Reading an antibody interface with a DsrE family protein

Our starting design is an antibody Fv whose heavy chain (HC) and light chain (LC) sit across helices, strands and loops of the target, a DsrE family protein from Pygmaiobacter massiliensis. Every structure and binding effect here is a model's prediction, and none comes from experiment.

Target: MIKAVFHIDDAERWQMVFKNVENLLAYYADKSELAQIEIVSNGNAVVPLAQKDVAFSAAVETLTQKDVLVCACANALRGWEISAKDLLPNVNIVPAGVVELVEKQRDGYAYIKP

Starting design: VH: QVQLVQSGAEVKKPGASVKVSCKASGYSFNRFAISWVRQAPGQGLEWMGVIRPSGRTTYAQKLQGRVTMTTDTSTSTAYMELRSLRSDDTAVYYCARVKHYQFDVWGQGTTVTVSS VL: DIQMTQSPSSLSASVGDRVTITCRASEDIDVYYSWYQQKPGKAPKLLIYAEDFLDTGVPSRFSGSGSGTDFTLTISSLQPEDFATYYCQQGHPGSTFGQGTKLEIK

Folding the sequences together gives this model.
């Protein structure tokens, strides 16, 4: 099993993150090896998670159906005045994004910032 | 559906050990930590420690040296062993899934009675 | 160790009342705190996490607020099913619970 945590802090990087996560999943599926993947967003990268854009929402749903955790930093959400009701389904709220990133690396996750 | 199911009640003598099991279902067991919390009769909740998917543990200072937490990933089961039991260890023992620093799913509890 | 001091230790209130329970941490715990409800003979249930986010399925009459060291759980209009003991919890490594607040109906 491989483990990877993706860090996104700039909303413009979401398309690259989606592409890299899909490529990573496909590569290890072809090798018959499990991939445990989490995406941690902070900064303005949390904003698209609340905007209800159809294409963006579909991309997030596709990843969550493949057991990818999509997480938003609570401090960033507060800074953008985003409530839990505003978020896409299946988005997880973590208390602080930077702490989640550190703790995942302590648990053997590779850190990836596209 | 996420569920934690614990082993049955235990009665022990002072000085003995107890090992409580906690079987998880409905989620990827290797993704989240398991924490153990106990509650003496009529008292509040007392955190005992946590075991992370990596096997890394953190124990409450009060219990350091007397508690061991382990997991068996092949059976999705967490274990808590408390040694050198005393009468004040009489409590209900809970396991809980730790999801992003909160305990979002709890086991039903295991009553451990320590009496002479 | 971070200590969580919860008040009041017990509270009597009537259905429909507004109820406020407070918790104080011995040091700044940022947003790493949660509120739990426990009914007699049952395991605790998560209500509020990461300061003020409601867990799924928790009624909107429950709310959390605060920052730094002082945190509040509010029930805006008490219902019969809200009889329980409430615990605050800090989720920093080496977690700690408050002493609990027992909420009883008059």

Numbering runs sequentially along each chain, following no antibody scheme. Binder residues carry HC or LC, and unprefixed residues belong to the target. HC CDR1 lies against Gln36, Asp67 and Leu69, while HC CDR2 reaches Glu103 and Asp107. HC CDR3 and LC CDR1 meet around Pro95 and Val99, and LC CDR2 faces Arg78 and Ile93. Each variant is compared with the parent sequence, meaning the best design so far.

HC Asn30 hydrogen-bonds through its backbone to Gln36, and LC Tyr32 rests on Pro95 and Val99. Which better describes the variant with HC Asn30→Thr and LC Tyr32→Phe: a stronger binder or a weaker one? A stronger one, by prediction, and both substitutions carry forward. HC Thr30 adds a side-chain hydrogen bond to Gln36 and touches Met1, LC Phe32 extends its contact to Ala96, and HC Tyr101 gains a hydrogen bond to Glu100. A ring without a hydroxyl may suit the nonpolar patch at Pro95, though either substitution could be responsible.

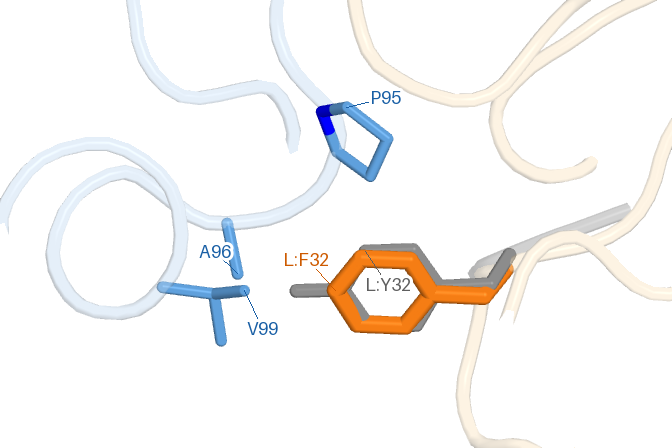
LC Tyr32→Phe, with the old side chain gray, the new one orange, and the target's Pro95, Ala96 and Val99 blue. In every panel, a dashed line is a polar contact in that particular model; the description keeps to bonds found in a majority of the models.

LC Phe32 now covers that patch, and the framework residue LC Tyr49 leans on Ile93. Is binding preserved, improved or reduced following LC Phe32→Leu and LC Tyr49→Leu? Reduced, in the model. LC Leu32 reaches only Pro95, LC Leu49 has no lasting contact, and HC Tyr101 lets go of Glu100 and Glu103. Leucine is hydrophobic, but probably cannot span what the rings do.

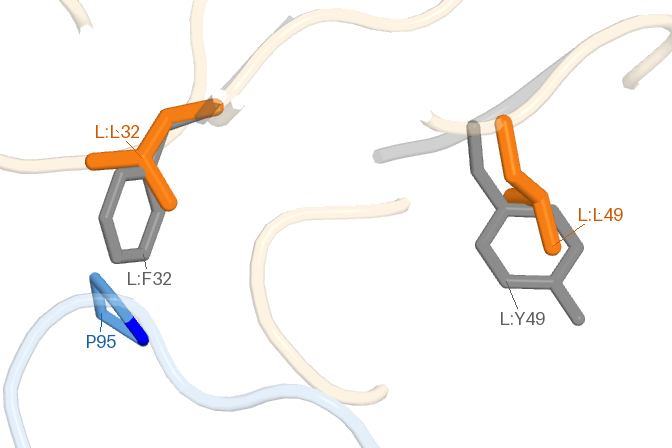
LC Phe32→Leu and LC Tyr49→Leu with Pro95, the old binder overlaid on the new pose.

HC Phe32 lies against Leu69, much as LC Phe32 lies on the Pro95 patch. Does the variant with HC Phe32→Asp and LC Phe32→Asp retain less affinity than the parent sequence? Yes, it is predicted to retain far less. HC Asp32 leaves Leu69, LC Asp32 keeps only Pro95, and hydrogen bonds to Asp67 and Asn92 disappear elsewhere. Short, charged side chains favor water and are likely poor partners for these nonpolar surfaces.

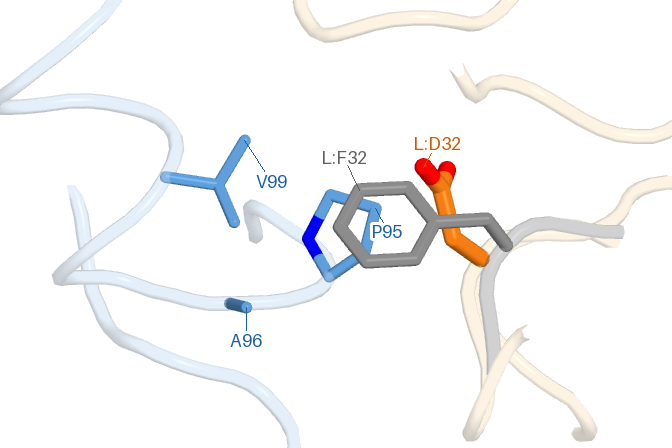
LC Phe32→Asp beside Pro95, Ala96 and Val99.

HC Tyr101 touches Pro95, Val99 and Glu103 and bonds to Glu100, while LC Val31 touches Pro95. Will HC Tyr101→Glu and LC Val31→Trp let the binder engage more strongly? No, about as strongly in the prediction, so the parent sequence stays. HC Glu101 only grazes Glu103, but LC Trp31 settles on Asn75 and Ala96, and HC His100 takes up a bond to Glu100. Gains and losses may cancel.

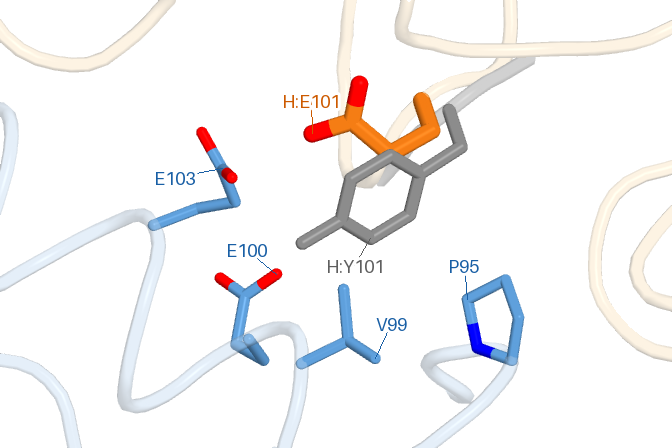
HC Tyr101→Glu with Pro95, Val99, Glu100 and Glu103.

HC Gln102 just brushes Ile93, and LC Asp52 forms a salt bridge with Arg78. Do HC Gln102→Tyr and LC Asp52→Gly affect binding? They seem to: predicted binding weakens sharply. HC Tyr102 bonds to the Ile93 backbone, but the salt bridge is gone, and neighboring contacts reshuffle, with HC His100 replacing HC Tyr101 at Glu100. Losing a charge pair and loosening the loop with glycine are plausible causes, although the bulky tyrosine may contribute.

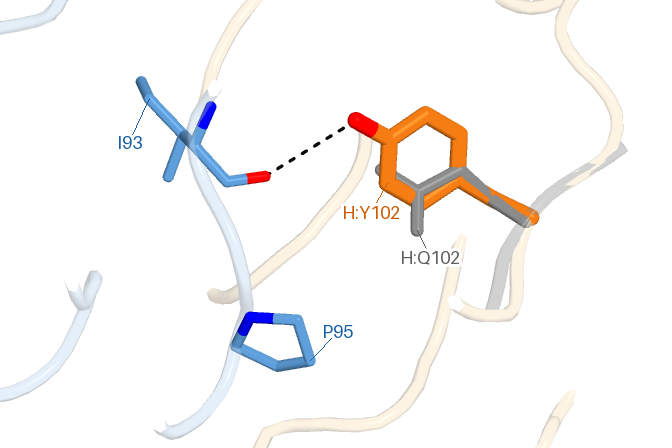
HC Gln102→Tyr near Ile93 and Pro95.

HC Ser28 hydrogen-bonds to Asp67. HC Arg31 forms a salt bridge with it, bonds to the backbones of Ile37 and Asp67, and lies along Gln36 and Leu69. If we introduce HC Ser28→Thr and HC Arg31→Gln, should we expect improvement? Yes, improvement is expected, and both join the parent sequence. HC Thr28 keeps its bond. HC Gln31 keeps the packing and bonds to Asp67's backbone and side chain, giving up the salt bridge and Ile37. The contacts alone do not explain the gain, but a positive charge appears unnecessary here.

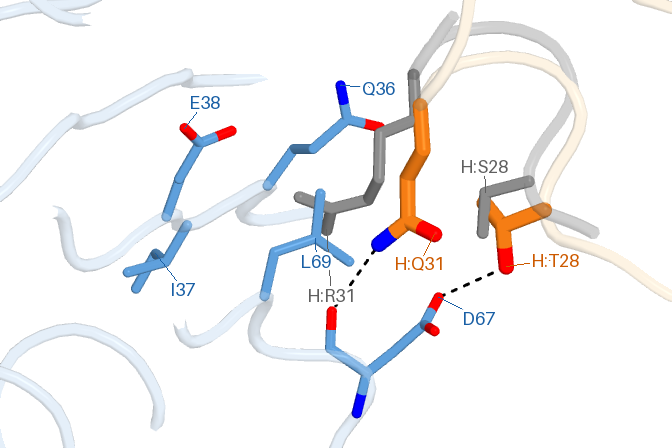
HC Arg31→Gln and HC Ser28→Thr with Gln36, Ile37, Glu38, Asp67 and Leu69.

Both new residues thus hold Asp67. Is the variant with HC Thr28→Asn and HC Gln31→Phe a stronger binder or a weaker one? A much weaker one, as modelled. HC Asn28 loses steady contact, and HC Phe31 lies against Gln36, Asp67 and Leu69 without hydrogen bonding. Covering a carboxylate with a ring while removing its polar partners is probably costly.

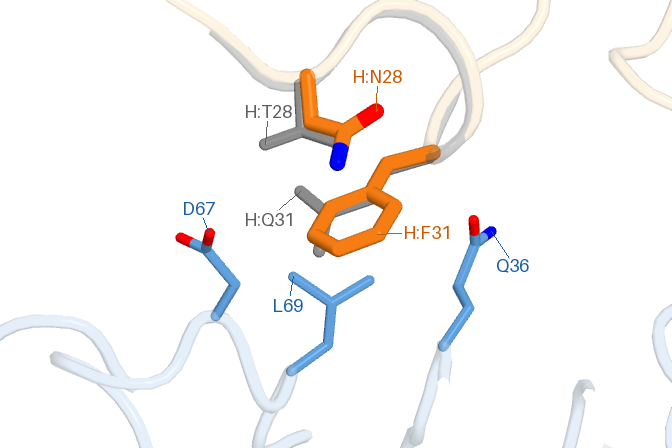
HC Gln31→Phe and HC Thr28→Asn with Gln36, Asp67 and Leu69.

While HC Gln31 spans Gln36, Asp67 and Leu69, LC Phe53 nestles among Ala74, Leu77, Ala84 and Ile93. Is binding preserved, improved or reduced following HC Gln31→Thr and LC Phe53→Tyr? Greatly reduced, the model predicts. HC Thr31 touches only Leu69, and LC Tyr53 trades Ala74 and Leu77 for Ser83. Threonine may be too short to reach Asp67, and tyrosine's hydroxyl may fit poorly among nonpolar neighbors; we cannot separate the two.

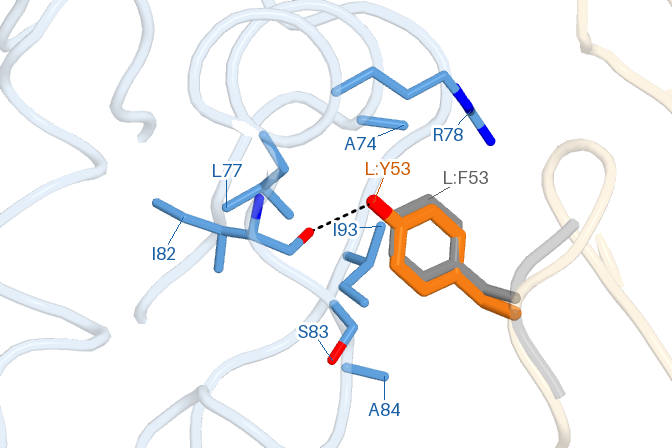
LC Phe53→Tyr among target residues including Ala74, Leu77, Ser83, Ala84 and Ile93.

Neither HC Ala33 in CDR1 nor LC Gly94 in CDR3 steadily touches the target. Does the variant with HC Ala33→Gly and LC Gly94→Leu retain less affinity? No, it is predicted to hold more, and it becomes the parent sequence. The new residues make no steady contact either, yet LC His92 now rests on Val99 and Glu103. Adding or removing glycine changes the shapes a backbone can adopt, so the benefit may come indirectly through loop positioning.

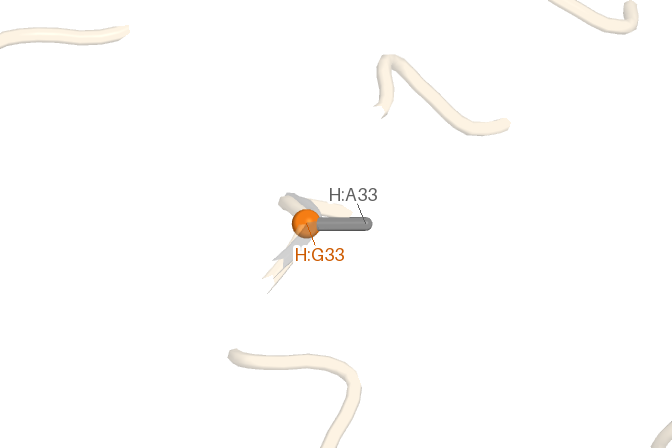
HC Ala33→Gly, with no target residue near enough to draw.

HC Arg56 forms salt bridges with Glu103 and Asp107 while lying against the like-charged Arg106, and LC Val31 touches Pro95. Will HC Arg56→Lys and LC Val31→Ser let the binder engage more strongly? No, computed binding is about the same, and neither is kept. HC Lys56 bonds to the Arg106 backbone, HC Arg52 takes over both salt bridges, and HC Ser54 loses Asp107. LC Ser31 adds hydrogen bonds to Asn75 and Arg78. A neighboring arginine can apparently cover for the one removed.

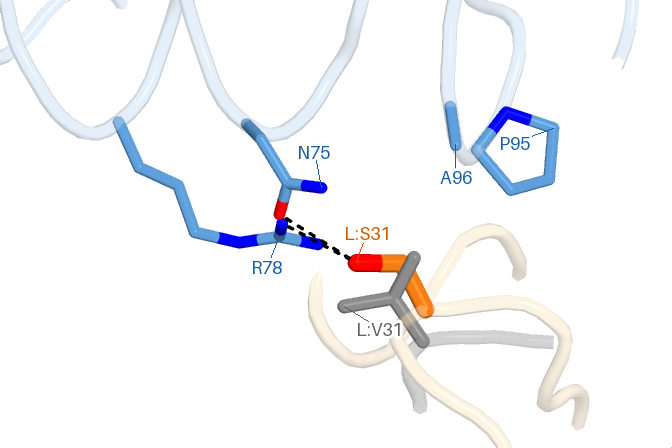
LC Val31→Ser with Asn75, Arg78, Pro95 and Ala96.

HC Tyr101 sits on Pro95 and Glu103 and bonds to Glu100, whereas LC Leu54 in CDR2 has no regular target partner. Do HC Tyr101→His and LC Leu54→Glu affect binding? It seems so: modelled binding weakens. HC His101 keeps only Pro95, LC Glu54 finds no partner, and LC His92 loses Val99 and Glu103, although HC His100 picks up Glu100. The smaller ring may support this region less well, but the added charge could also matter.

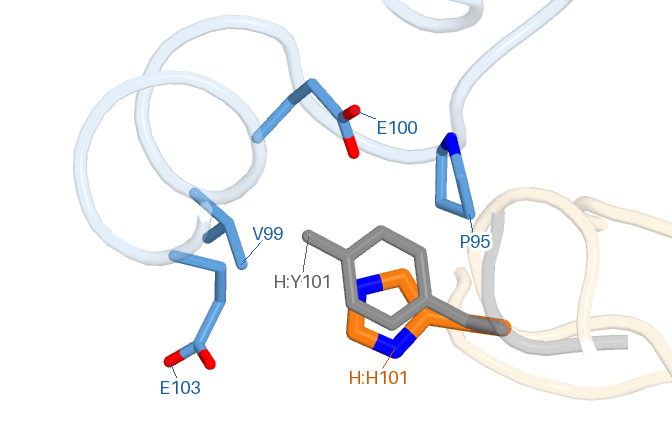
HC Tyr101→His with Pro95, Val99, Glu100 and Glu103.

Recall that HC Phe32 covers Leu69, and LC Phe32 covers Pro95, Ala96 and Val99. If we introduce HC Phe32→Trp and LC Phe32→Val, should we expect improvement? No, expect a steep decline. HC Trp32 still meets Leu69, but LC Val32 hardly reaches Pro95, and other residues lose contacts with Met1, Pro95 and Glu100. This fits the earlier signs that the Pro95 patch prefers a ring, though tryptophan's bulk may also disturb the fit.

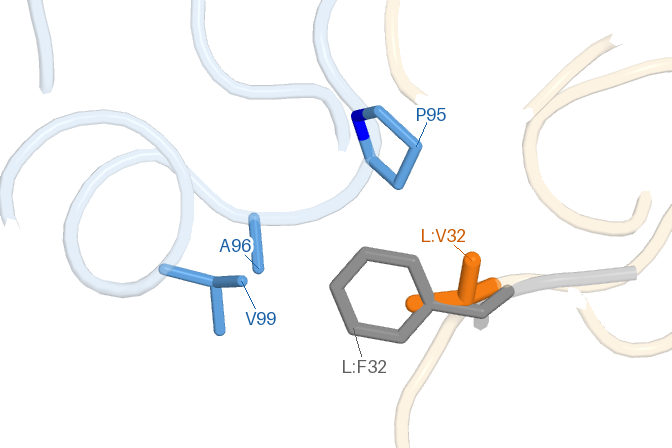
LC Phe32→Val beside Pro95, Ala96 and Val99.

LC Asp30 makes no lasting contact, and its neighbor LC Val31 touches Pro95. Which describes the variant with LC Asp30→Ser and LC Val31→Asn: stronger or weaker? Neither; it is predicted to bind about equally, and the parent sequence stands. LC Asn31 stays on Pro95 and bonds to its backbone, Asn75 and Arg78. As with serine here, new hydrogen bonds may only repay the cost of displacing water.

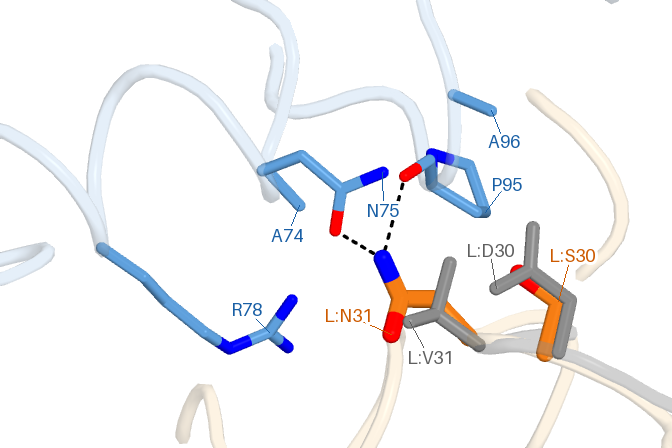
LC Val31→Asn and LC Asp30→Ser with Ala74, Asn75, Arg78, Pro95 and Ala96.

HC Arg56 still pairs with Glu103 and Asp107, and LC Phe32 still spans the Pro95 patch. Is binding preserved, improved or reduced following HC Arg56→Ile and LC Phe32→Tyr? Reduced, by prediction. HC Ile56 merely skims Arg106 and Asp107, and HC Arg52 restores a salt bridge only to Glu103. LC Tyr32 loses Ala96 and HC Tyr101 loses its Glu100 bond, reversing gains from the first variant. Both the hydroxyl and the incomplete charge pairing may count.

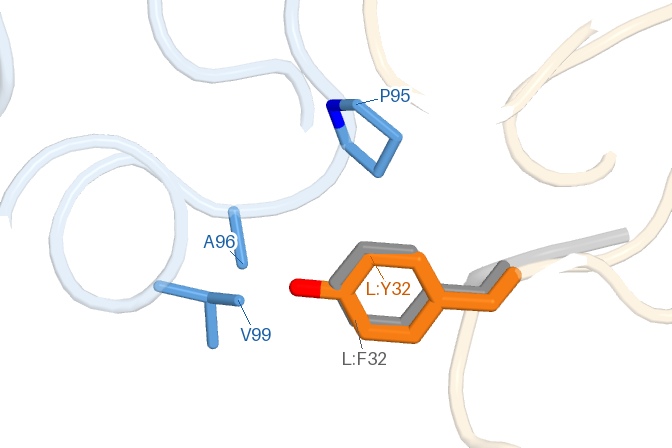
LC Phe32→Tyr beside Pro95, Ala96 and Val99.

HC Thr28 bonds to Asp67, while LC Ala50 touches Pro95 and bonds through its backbone to Arg78. Does the variant with HC Thr28→Asn and LC Ala50→Ser retain less affinity? Yes, far less in the model. All those contacts persist, so they do not explain the drop. Both variants containing HC Asn28 fare badly, which casts suspicion on it without isolating it.

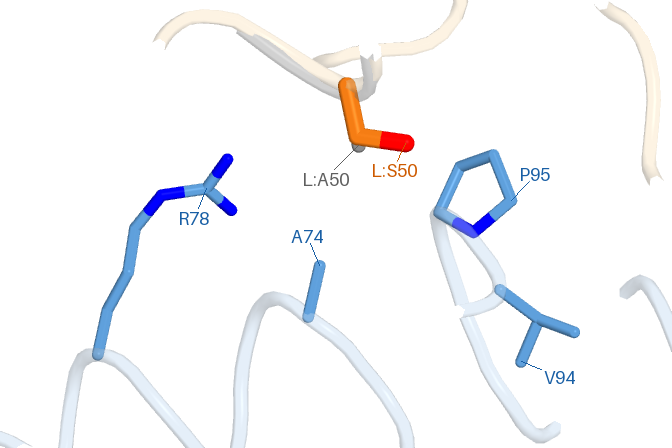
LC Ala50→Ser with Ala74, Arg78, Val94 and Pro95.

HC Thr30 touches Met1 and bonds to Gln36, near HC Phe32 on Leu69. Will HC Thr30→Ser and HC Phe32→Leu let the binder engage more strongly? No, it is expected to engage much less strongly. HC Ser30 keeps the hydrogen bonds but loses Met1, and HC Leu32 falls away from Leu69. Nonpolar contact seems to matter in this loop even when the hydrogen bonds survive.

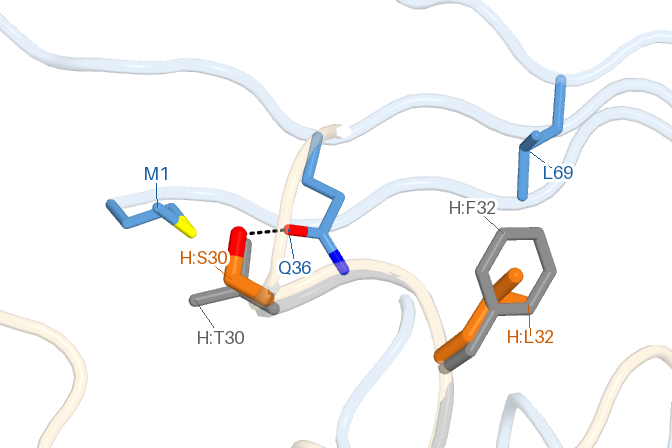
HC Thr30→Ser and HC Phe32→Leu with Met1, Gln36 and Leu69.

The best design overall carries HC Ser28→Thr, HC Asn30→Thr, HC Arg31→Gln, HC Ala33→Gly, LC Tyr32→Phe and LC Gly94→Leu. It is predicted to bind far better than the start, with a confidently modelled interface.

Final design: VH: QVQLVQSGAEVKKPGASVKVSCKASGYTFTQFGISWVRQAPGQGLEWMGVIRPSGRTTYAQKLQGRVTMTTDTSTSTAYMELRSLRSDDTAVYYCARVKHYQFDVWGQGTTVTVSS VL: DIQMTQSPSSLSASVGDRVTITCRASEDIDVFYSWYQQKPGKAPKLLIYAEDFLDTGVPSRFSGSGSGTDFTLTISSLQPEDFATYYCQQGHPLSTFGQGTKLEIK

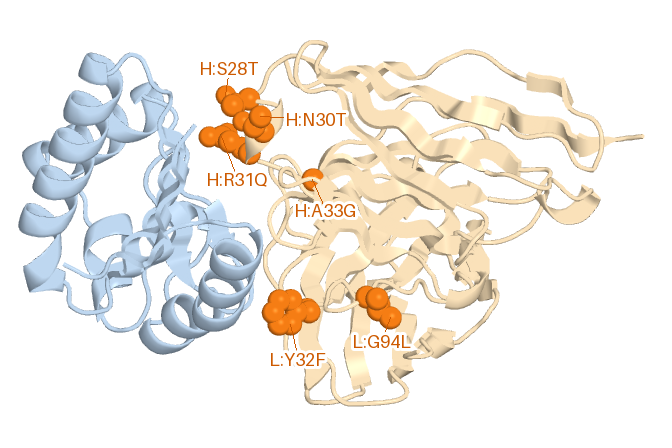
The whole final complex, with the target pale blue, the binder pale orange, and side chains that differ from the start as orange spheres.

What, then, does this target want? Because substitutions come in pairs, each preference is an inference. The predictions favor aromatic rings on its nonpolar surfaces: LC Phe32 on Pro95, Ala96 and Val99, HC Phe32 on Leu69, and LC Phe53 and LC Tyr49 around Ile93. Around Gln36 and Asp67 they favor the neutral hydrogen-bonding side chains of HC Thr28, HC Thr30 and HC Gln31. They also favor complementary charges, with LC Asp52 facing Arg78 and an HC CDR2 arginine facing Glu103 and Asp107. HC Gly33 and LC Leu94 together appear to help indirectly, and LC Ala50 and HC Tyr101 are sensible to keep, though the latter's loss can apparently be offset.

LC position 31 accepts varied side chains without a predicted gain. The predictions discourage replacing the phenylalanines with smaller or charged residues, adding hydroxyls at the nonpolar patches, and depriving Asp67 or Arg78 of polar partners.